The target is an Hpt domain-containing protein from Oxalobacteraceae, possibly a single domain of the full protein.

Target sequence: MNTMIYTHCKPALLLDTVGGDREVFLELAEIFVRESTECLAHLTSAAQAGNIVQMGYQSHSLKGTVGPLGANTLTAMLFAIEEECSRKECVCDKQRLARILTELQQVNREMQHYIAHL

Starting nanobody, numbered sequentially rather than by an antibody scheme: EVQLQASGGGFVQPGGSLRLSCAASGSLSSFYVVGWFRQAPGKEREFVSAITISSDVKSYYADSVKGRFTISRDNSKNTVYLQMNSLRAEDTATYYCAPLLGAGYEGGQPYWGQGTQVTVSS

This is the structural model for those sequences.
Amino acid sequence: MNTMIYTHCKPALLLDTVGGDREVFLELAEIFVRESTECLAHLTSAAQAGNIVQMGYQSHSLKGTVGPLGANTLTAMLFAIEEECSRKECVCDKQRLARILTELQQVNREMQHYIAHL
Amino acid sequence: EVQLQASGGGFVQPGGSLRLSCAASGSLSSFYVVGWFRQAPGKEREFVSAITISSDVKSYYADSVKGRFTISRDNSKNTVYLQMNSLRAEDTATYYCAPLLGAGYEGGQPYWGQGTQVTVSS
């Protein structure tokens, strides 16, 4: 049962994963917001420092936080960074990081909307 | 890529105990939350328990297993455990461990693996 409101992620996937348990879902959502925000900050710092190893690690970690929510666009962006870093070819790109931030903000907005209408 | 592998299943009588292991192929810190799930034949996979890895330890349980199952972790062995006590016939299922948050997701689904069979029968 999809709606046009949820175009950046599918919060129902995470709720279904925990068997509809709202309390567990809300705890996981809180962890998601905290960990995704920290990962993006670390990815940004790694990119500013040219630290390809940390860029790859943080891209992989952030991909893991958003995957359970079905955030397919953001997942693809992060996979591309991870692959480039594994080849030691990742270029620091402020515009690329800004697009990732924007997409994460949309995922968070949809998550908050879902939580508010539980 | 760090993967999770469930093991430790077996046959047990009602009221008995088993301990399942979920071993990571690398550092357990690659995950933020690891969960146990189970699937009986003809039924949907259901949530059993979860534990946080990369933060303060918090544990979560489905209502059907509260008080009987205990989830734990040993980061030095890169393993998550599920201690199952007071087992009932209704606990018969294939048990899987998988990340709930963290590495190991592709396309909105974790790798489920083969799981480990738990059979509770007289």

All structures and effects on binding here are computed predictions, not measurements.

Q: The starting design is the first baseline. How does T52I, in the binder's CDR2, fare against it?

A: The calculation strongly disfavors it. Threonine only grazes the target's I31, while isoleucine rests against it. A new hydrophobic contact might look helpful, so the contacts do not explain this result. The baseline keeps T52.

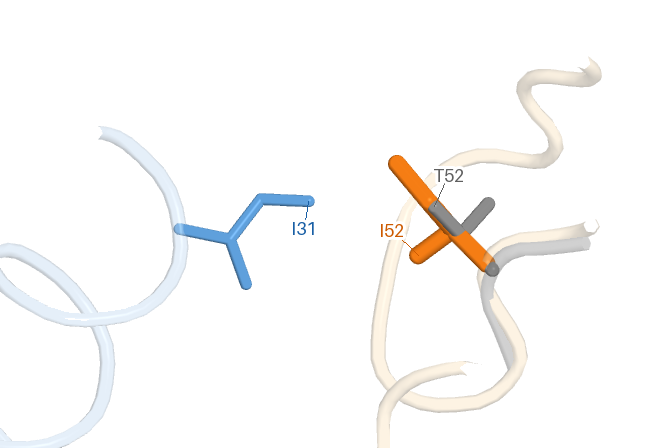
T52I near target I31, with the old side chain in gray, the new one in orange and the target in blue. Dashes in these pictures mark polar contacts in a single prediction; only those that persist from model to model count as bonds in the text.

Q: What comes of L100F in CDR3?

A: This mutation is disfavored. Leucine lightly brushes target T17, V18, L28 and P68, whereas phenylalanine presses against them and also reaches L14 and F32. The binder shifts, and its V33 gains target F32, but its V33 and L101 lose I31 and its K58 loses a salt bridge to E27. The ring seems to fit only at the expense of existing contacts, and L100 stays.

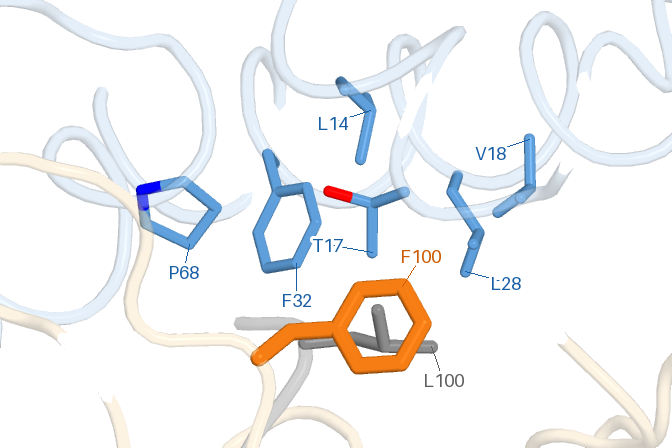
L100F with target L14, T17, V18, L28, F32 and P68.

Q: How does K58R, in CDR2, compare with the baseline?

A: The calculation rates the two about equally. Lysine and arginine are both long and positively charged, and each forms a salt bridge with target E27. The charge pairing probably matters more than which side chain supplies it. K58 is retained.

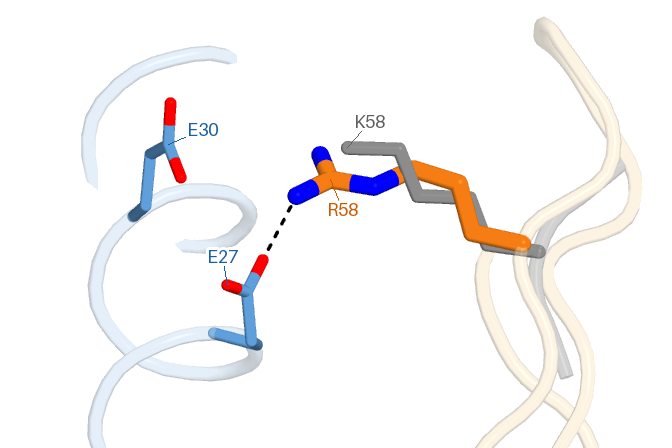
K58R with target E27 and E30.

Q: What happens with G102A in CDR3?

A: It is heavily disfavored. The glycine backbone forms a hydrogen bond with the backbone of target G64. With alanine, that bond gives way to a faint contact, the binder moves, and its Y105 loses target G67. Even a methyl group may be too much where two backbones approach so closely, so the glycine remains.

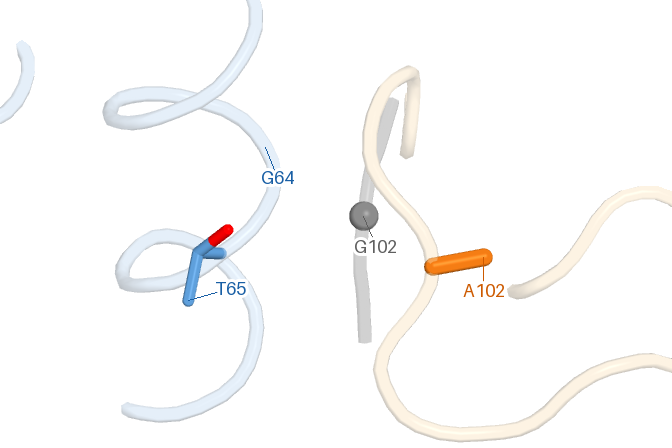
G102A with target G64 and T65.

Q: What does the calculation make of L100N?

A: It is neither favored nor disfavored. Asparagine gives up leucine's light contacts and lies against target G64. As the binder repositions, its V33 trades target I31 for F32, its Y60 gains L28, and its L101 loses I31 and P68. These changes may offset one another. Position 100 apparently accepts a modest polar side chain more readily than a large ring, but the baseline keeps leucine.

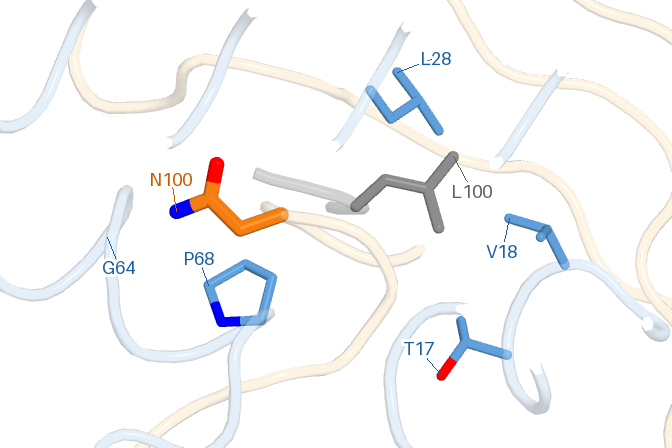
L100N with target T17, V18, L28, G64 and P68.

Q: Further along CDR3, what is the effect of G107S?

A: The outcome is essentially unchanged. Neither glycine nor serine makes a lasting contact with the target, which plausibly leaves room for a small polar side chain without offering it a partner. The mutation is not carried forward.

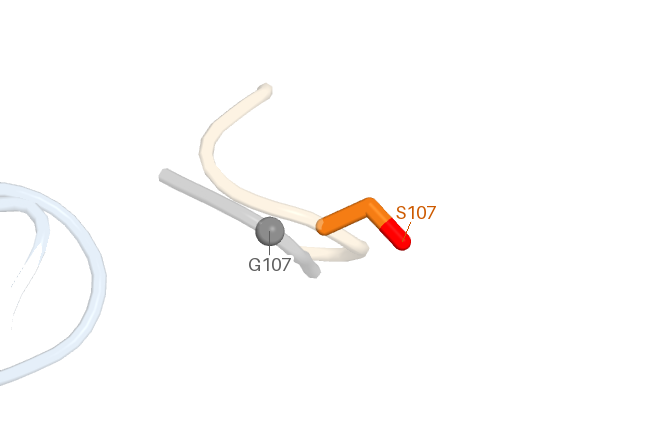
G107S, with no target residue near enough to draw.

Q: How does Y105K, also in CDR3, fare?

A: The calculation comes out strongly against it. Tyrosine lies over target G67 and P68, while lysine finds no consistent contact and the binder settles differently. Glycine and proline in a helix can offer a shallow surface for an aromatic ring, which a flexible, charged chain probably covers poorly. Y105 stays in the baseline.

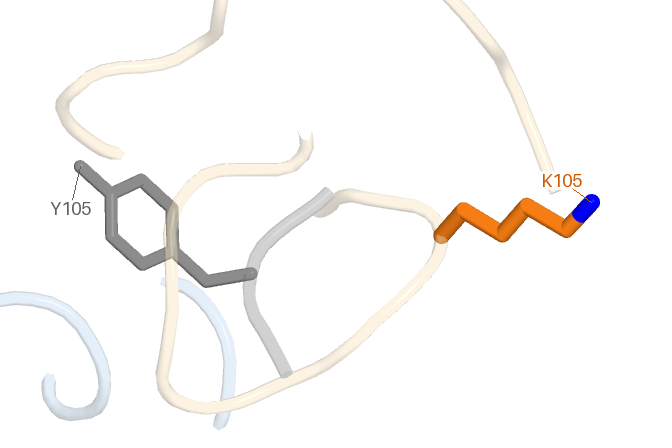
Y105K, with the old binder overlaid on the new pose and no target residue near enough to draw.

Q: What follows from S55T in CDR2?

A: The calculation is indifferent to it. Serine just skims target R34, and threonine has no persistent contact. The binder's Y32 also loses target T65, with no evident cost overall. Position 55 appears peripheral to the interface, and the baseline is left as it is.

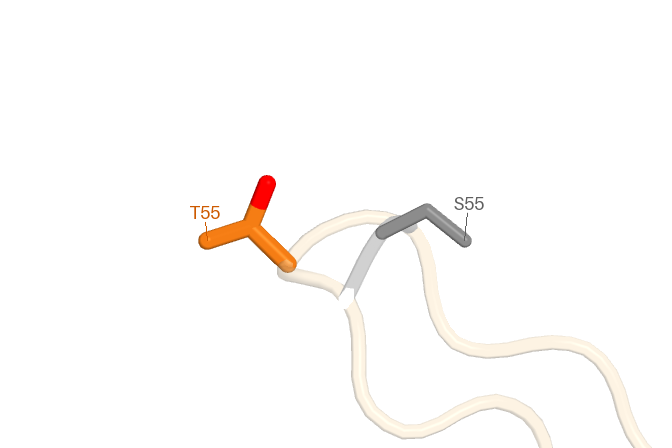
S55T, with the old binder overlaid on the new pose and no target residue near enough to draw.

Q: How does the CDR3 mutation G102Y turn out?

A: It is disfavored by a wide margin. Tyrosine makes only marginal contact with target G64, and the backbone hydrogen bond disappears. The binder's Y32 also loses target T65, and its V33 and L101 lose I31. Since both alanine and tyrosine break the same bond, this position probably needs glycine's lack of a side chain or its backbone freedom. G102 is kept.

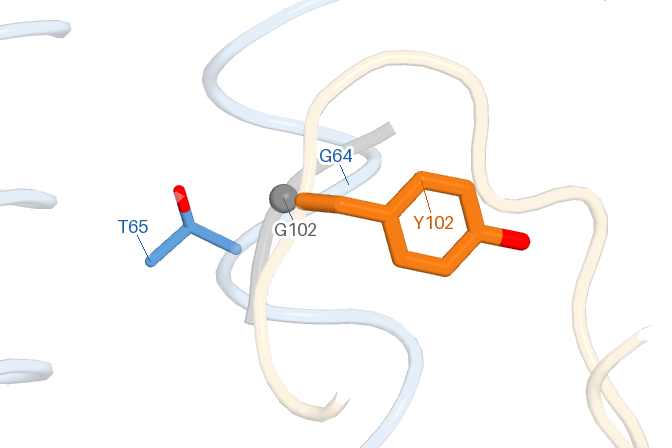
G102Y with target G64 and T65.

Q: One residue along, what does A103G do?

A: The calculation favors it. Alanine sits against target H60, whereas glycine only brushes H60 and G64. Less contact is thus preferred here, perhaps because removing the methyl group eases crowding or lets the loop bend more comfortably beside G102. A103G becomes part of the baseline.

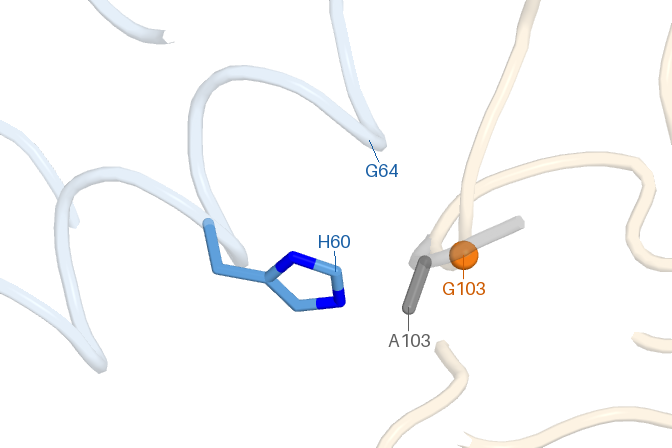
A103G with target H60 and G64.

Q: On the baseline carrying A103G, how does Y32F in the binder's CDR1 fare?

A: This mutation is favored. Tyrosine contacts target E35 and T65, and phenylalanine keeps both while adding C39 and S61. Without the hydroxyl, which is costly to bury if it lacks a partner, the ring may nestle more closely between the target's helices. The baseline is now Y32F+A103G.

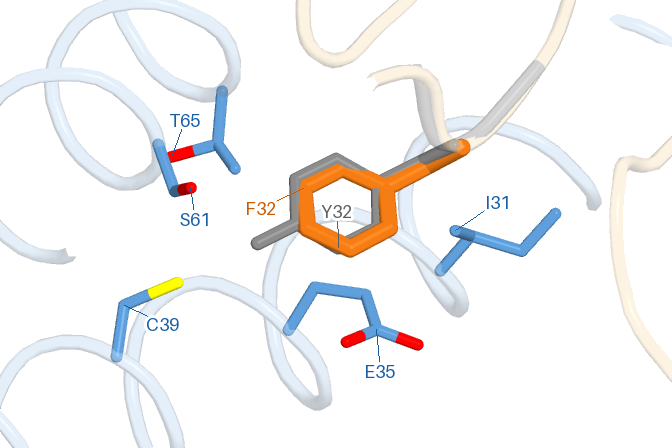
Y32F with target I31, E35, C39, S61 and T65.

Q: What is the result of G103L in CDR3?

A: It is sharply disfavored by the calculation. Glycine in this baseline merely grazes target G64, while leucine leans on H60. Alanine touches that histidine too, and both do worse than glycine. The pattern suggests that the loop benefits more from space or flexibility here than from side-chain contact, so G103 stays.

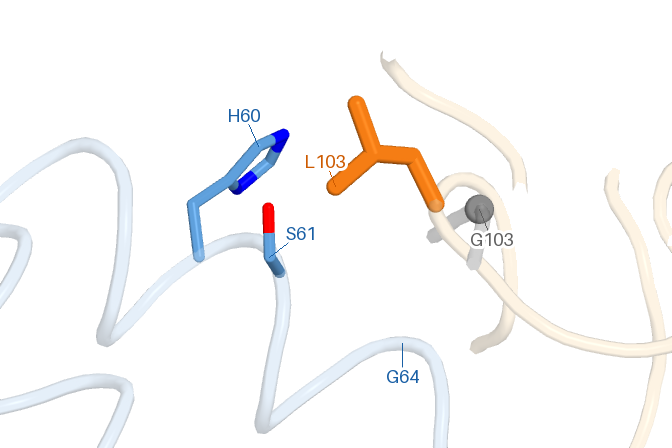
G103L with target H60, S61 and G64.

Q: How does L101W, in CDR3, compare with the baseline?

A: The calculation strongly disfavors this one. Leucine fits against target L28, I31 and T65, and tryptophan adds L14 and F32. The binder's Y60 gains target L28 and I31, but its F32 loses T65, its V33 loses L28 and its Y105 loses G67. The indole suits these hydrophobic surroundings chemically, yet its bulk seems to displace its neighbors. L101 is retained.

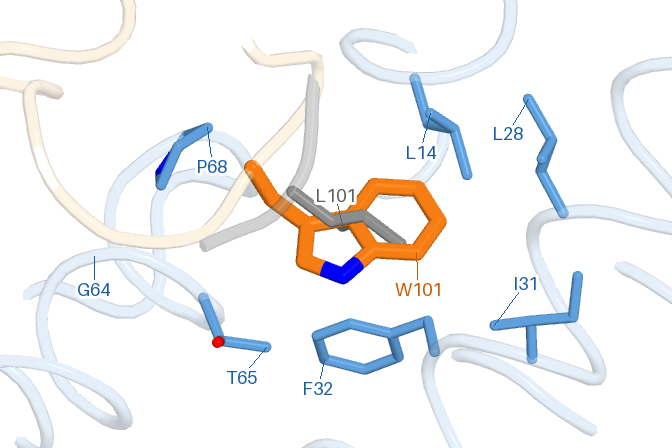
L101W with target L14, L28, I31, F32, G64, T65 and P68.

Q: What about F32W in the binder's CDR1?

A: It is heavily disfavored. Tryptophan preserves phenylalanine's contacts with target E35, C39 and T65, and its contact with S61 becomes a hydrogen bond. Those contacts alone do not account for the outcome. With phenylalanine preferred over both tyrosine and tryptophan, the site may best suit a compact ring with no polar group. The binder keeps F32.

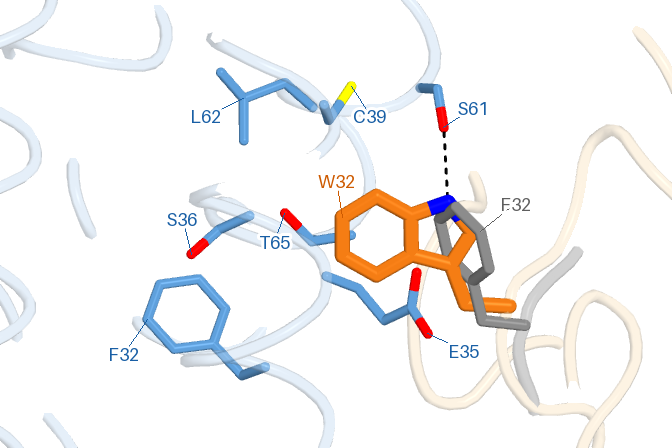
Binder F32W with target F32, E35, S36, C39, S61, L62 and T65.

Q: What does L101Q do in CDR3?

A: The calculation weighs strongly against it. Glutamine still touches target T65 and reaches the target's F32, but gives up leucine's contacts with L28 and I31. The binder's V33 also loses I31, and its Y105 loses G67. A polar amide is probably a poor match for this greasy patch, even at roughly leucine's size. The baseline is unchanged.

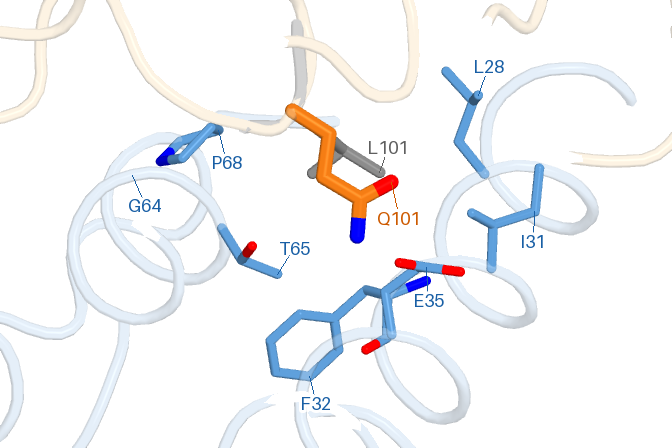
L101Q with target L28, I31, F32, E35, G64, T65 and P68.

Q: And how does L101E fare?

A: It is disfavored by a large margin. Glutamate leaves target L28, I31 and T65 for G64 and P68, and the binder moves. Its V33 swaps target I31 for F32 and its Y60 gains L28, while its G102 loses the backbone hydrogen bond to G64. Burying a charge here is likely costly. Together, the substitutions at 101 suggest a need for both hydrophobicity and moderate size, and leucine stays.

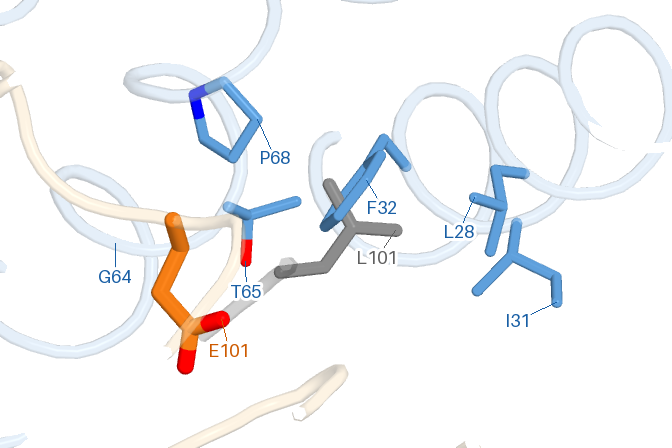
L101E with target L28, I31, F32, G64, T65 and P68.

Q: What is the effect of Y105F in CDR3?

A: It is favored by the calculation. Phenylalanine holds tyrosine's contacts with target G67 and P68 and extends to G64. Elsewhere, the binder's framework residue E1 gains a hydrogen bond to target H60. Given the result with lysine, the ring appears to be the useful part, and it may lie more snugly without the hydroxyl. Y105F joins the baseline.

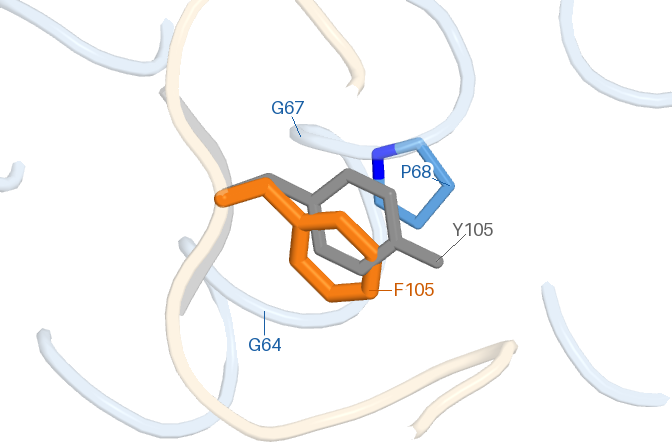
Y105F with target G64, G67 and P68.

The best design overall is Y32F+A103G+Y105F. The calculation strongly favors it over the starting nanobody and predicts its interface with confidence.

Final sequence: EVQLQASGGGFVQPGGSLRLSCAASGSLSSFFVVGWFRQAPGKEREFVSAITISSDVKSYYADSVKGRFTISRDNSKNTVYLQMNSLRAEDTATYYCAPLLGGGFEGGQPYWGQGTQVTVSS

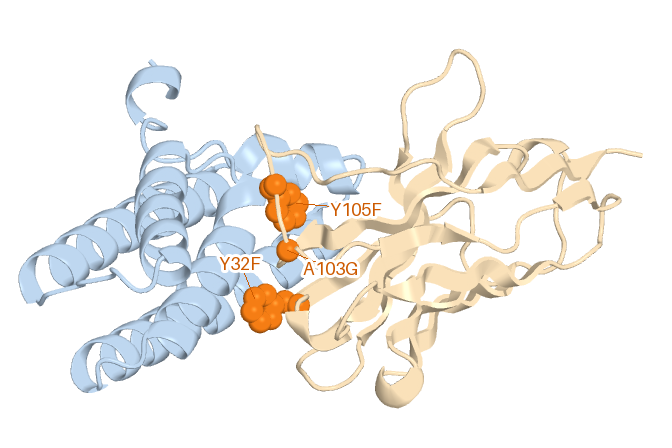
The whole final complex, with the target in pale blue, the binder in pale orange and the side chains that differ from the start as orange spheres.

The predictions favor a binder that covers the target's helical face with nonpolar side chains of well-matched size. At the center, binder L101 meets target L28, I31, F32 and P68, supported by binder V33 against L28 and I31. Phenylalanine is the preferred residue among those tried at binder position 32, against target E35, C39 and T65, and at 105, over target G64, G67 and P68. Glycine is favored at 102, where the backbone bonds to target G64, and at 103, near target H60.

Around this core, either lysine or arginine at binder position 58 pairs with target E27. The framework contributes too, though no trial mutates it: binder F37 meets target T17, F47 meets V18 and V24, Y60 meets V24 and E27, and E1 bonds to H60. Binder positions 55 and 107 tolerate the small changes tried, as does 100 with asparagine.

The predictions argue against side chains at binder positions 102 and 103, polar or charged residues at 101, lysine at 105 and isoleucine at 52. They also disfavor extra bulk in the form of phenylalanine at 100 or tryptophan at 32 or 101. On this target, added contacts alone are a poor guide to predicted binding, and every favored mutation makes a side chain slightly smaller.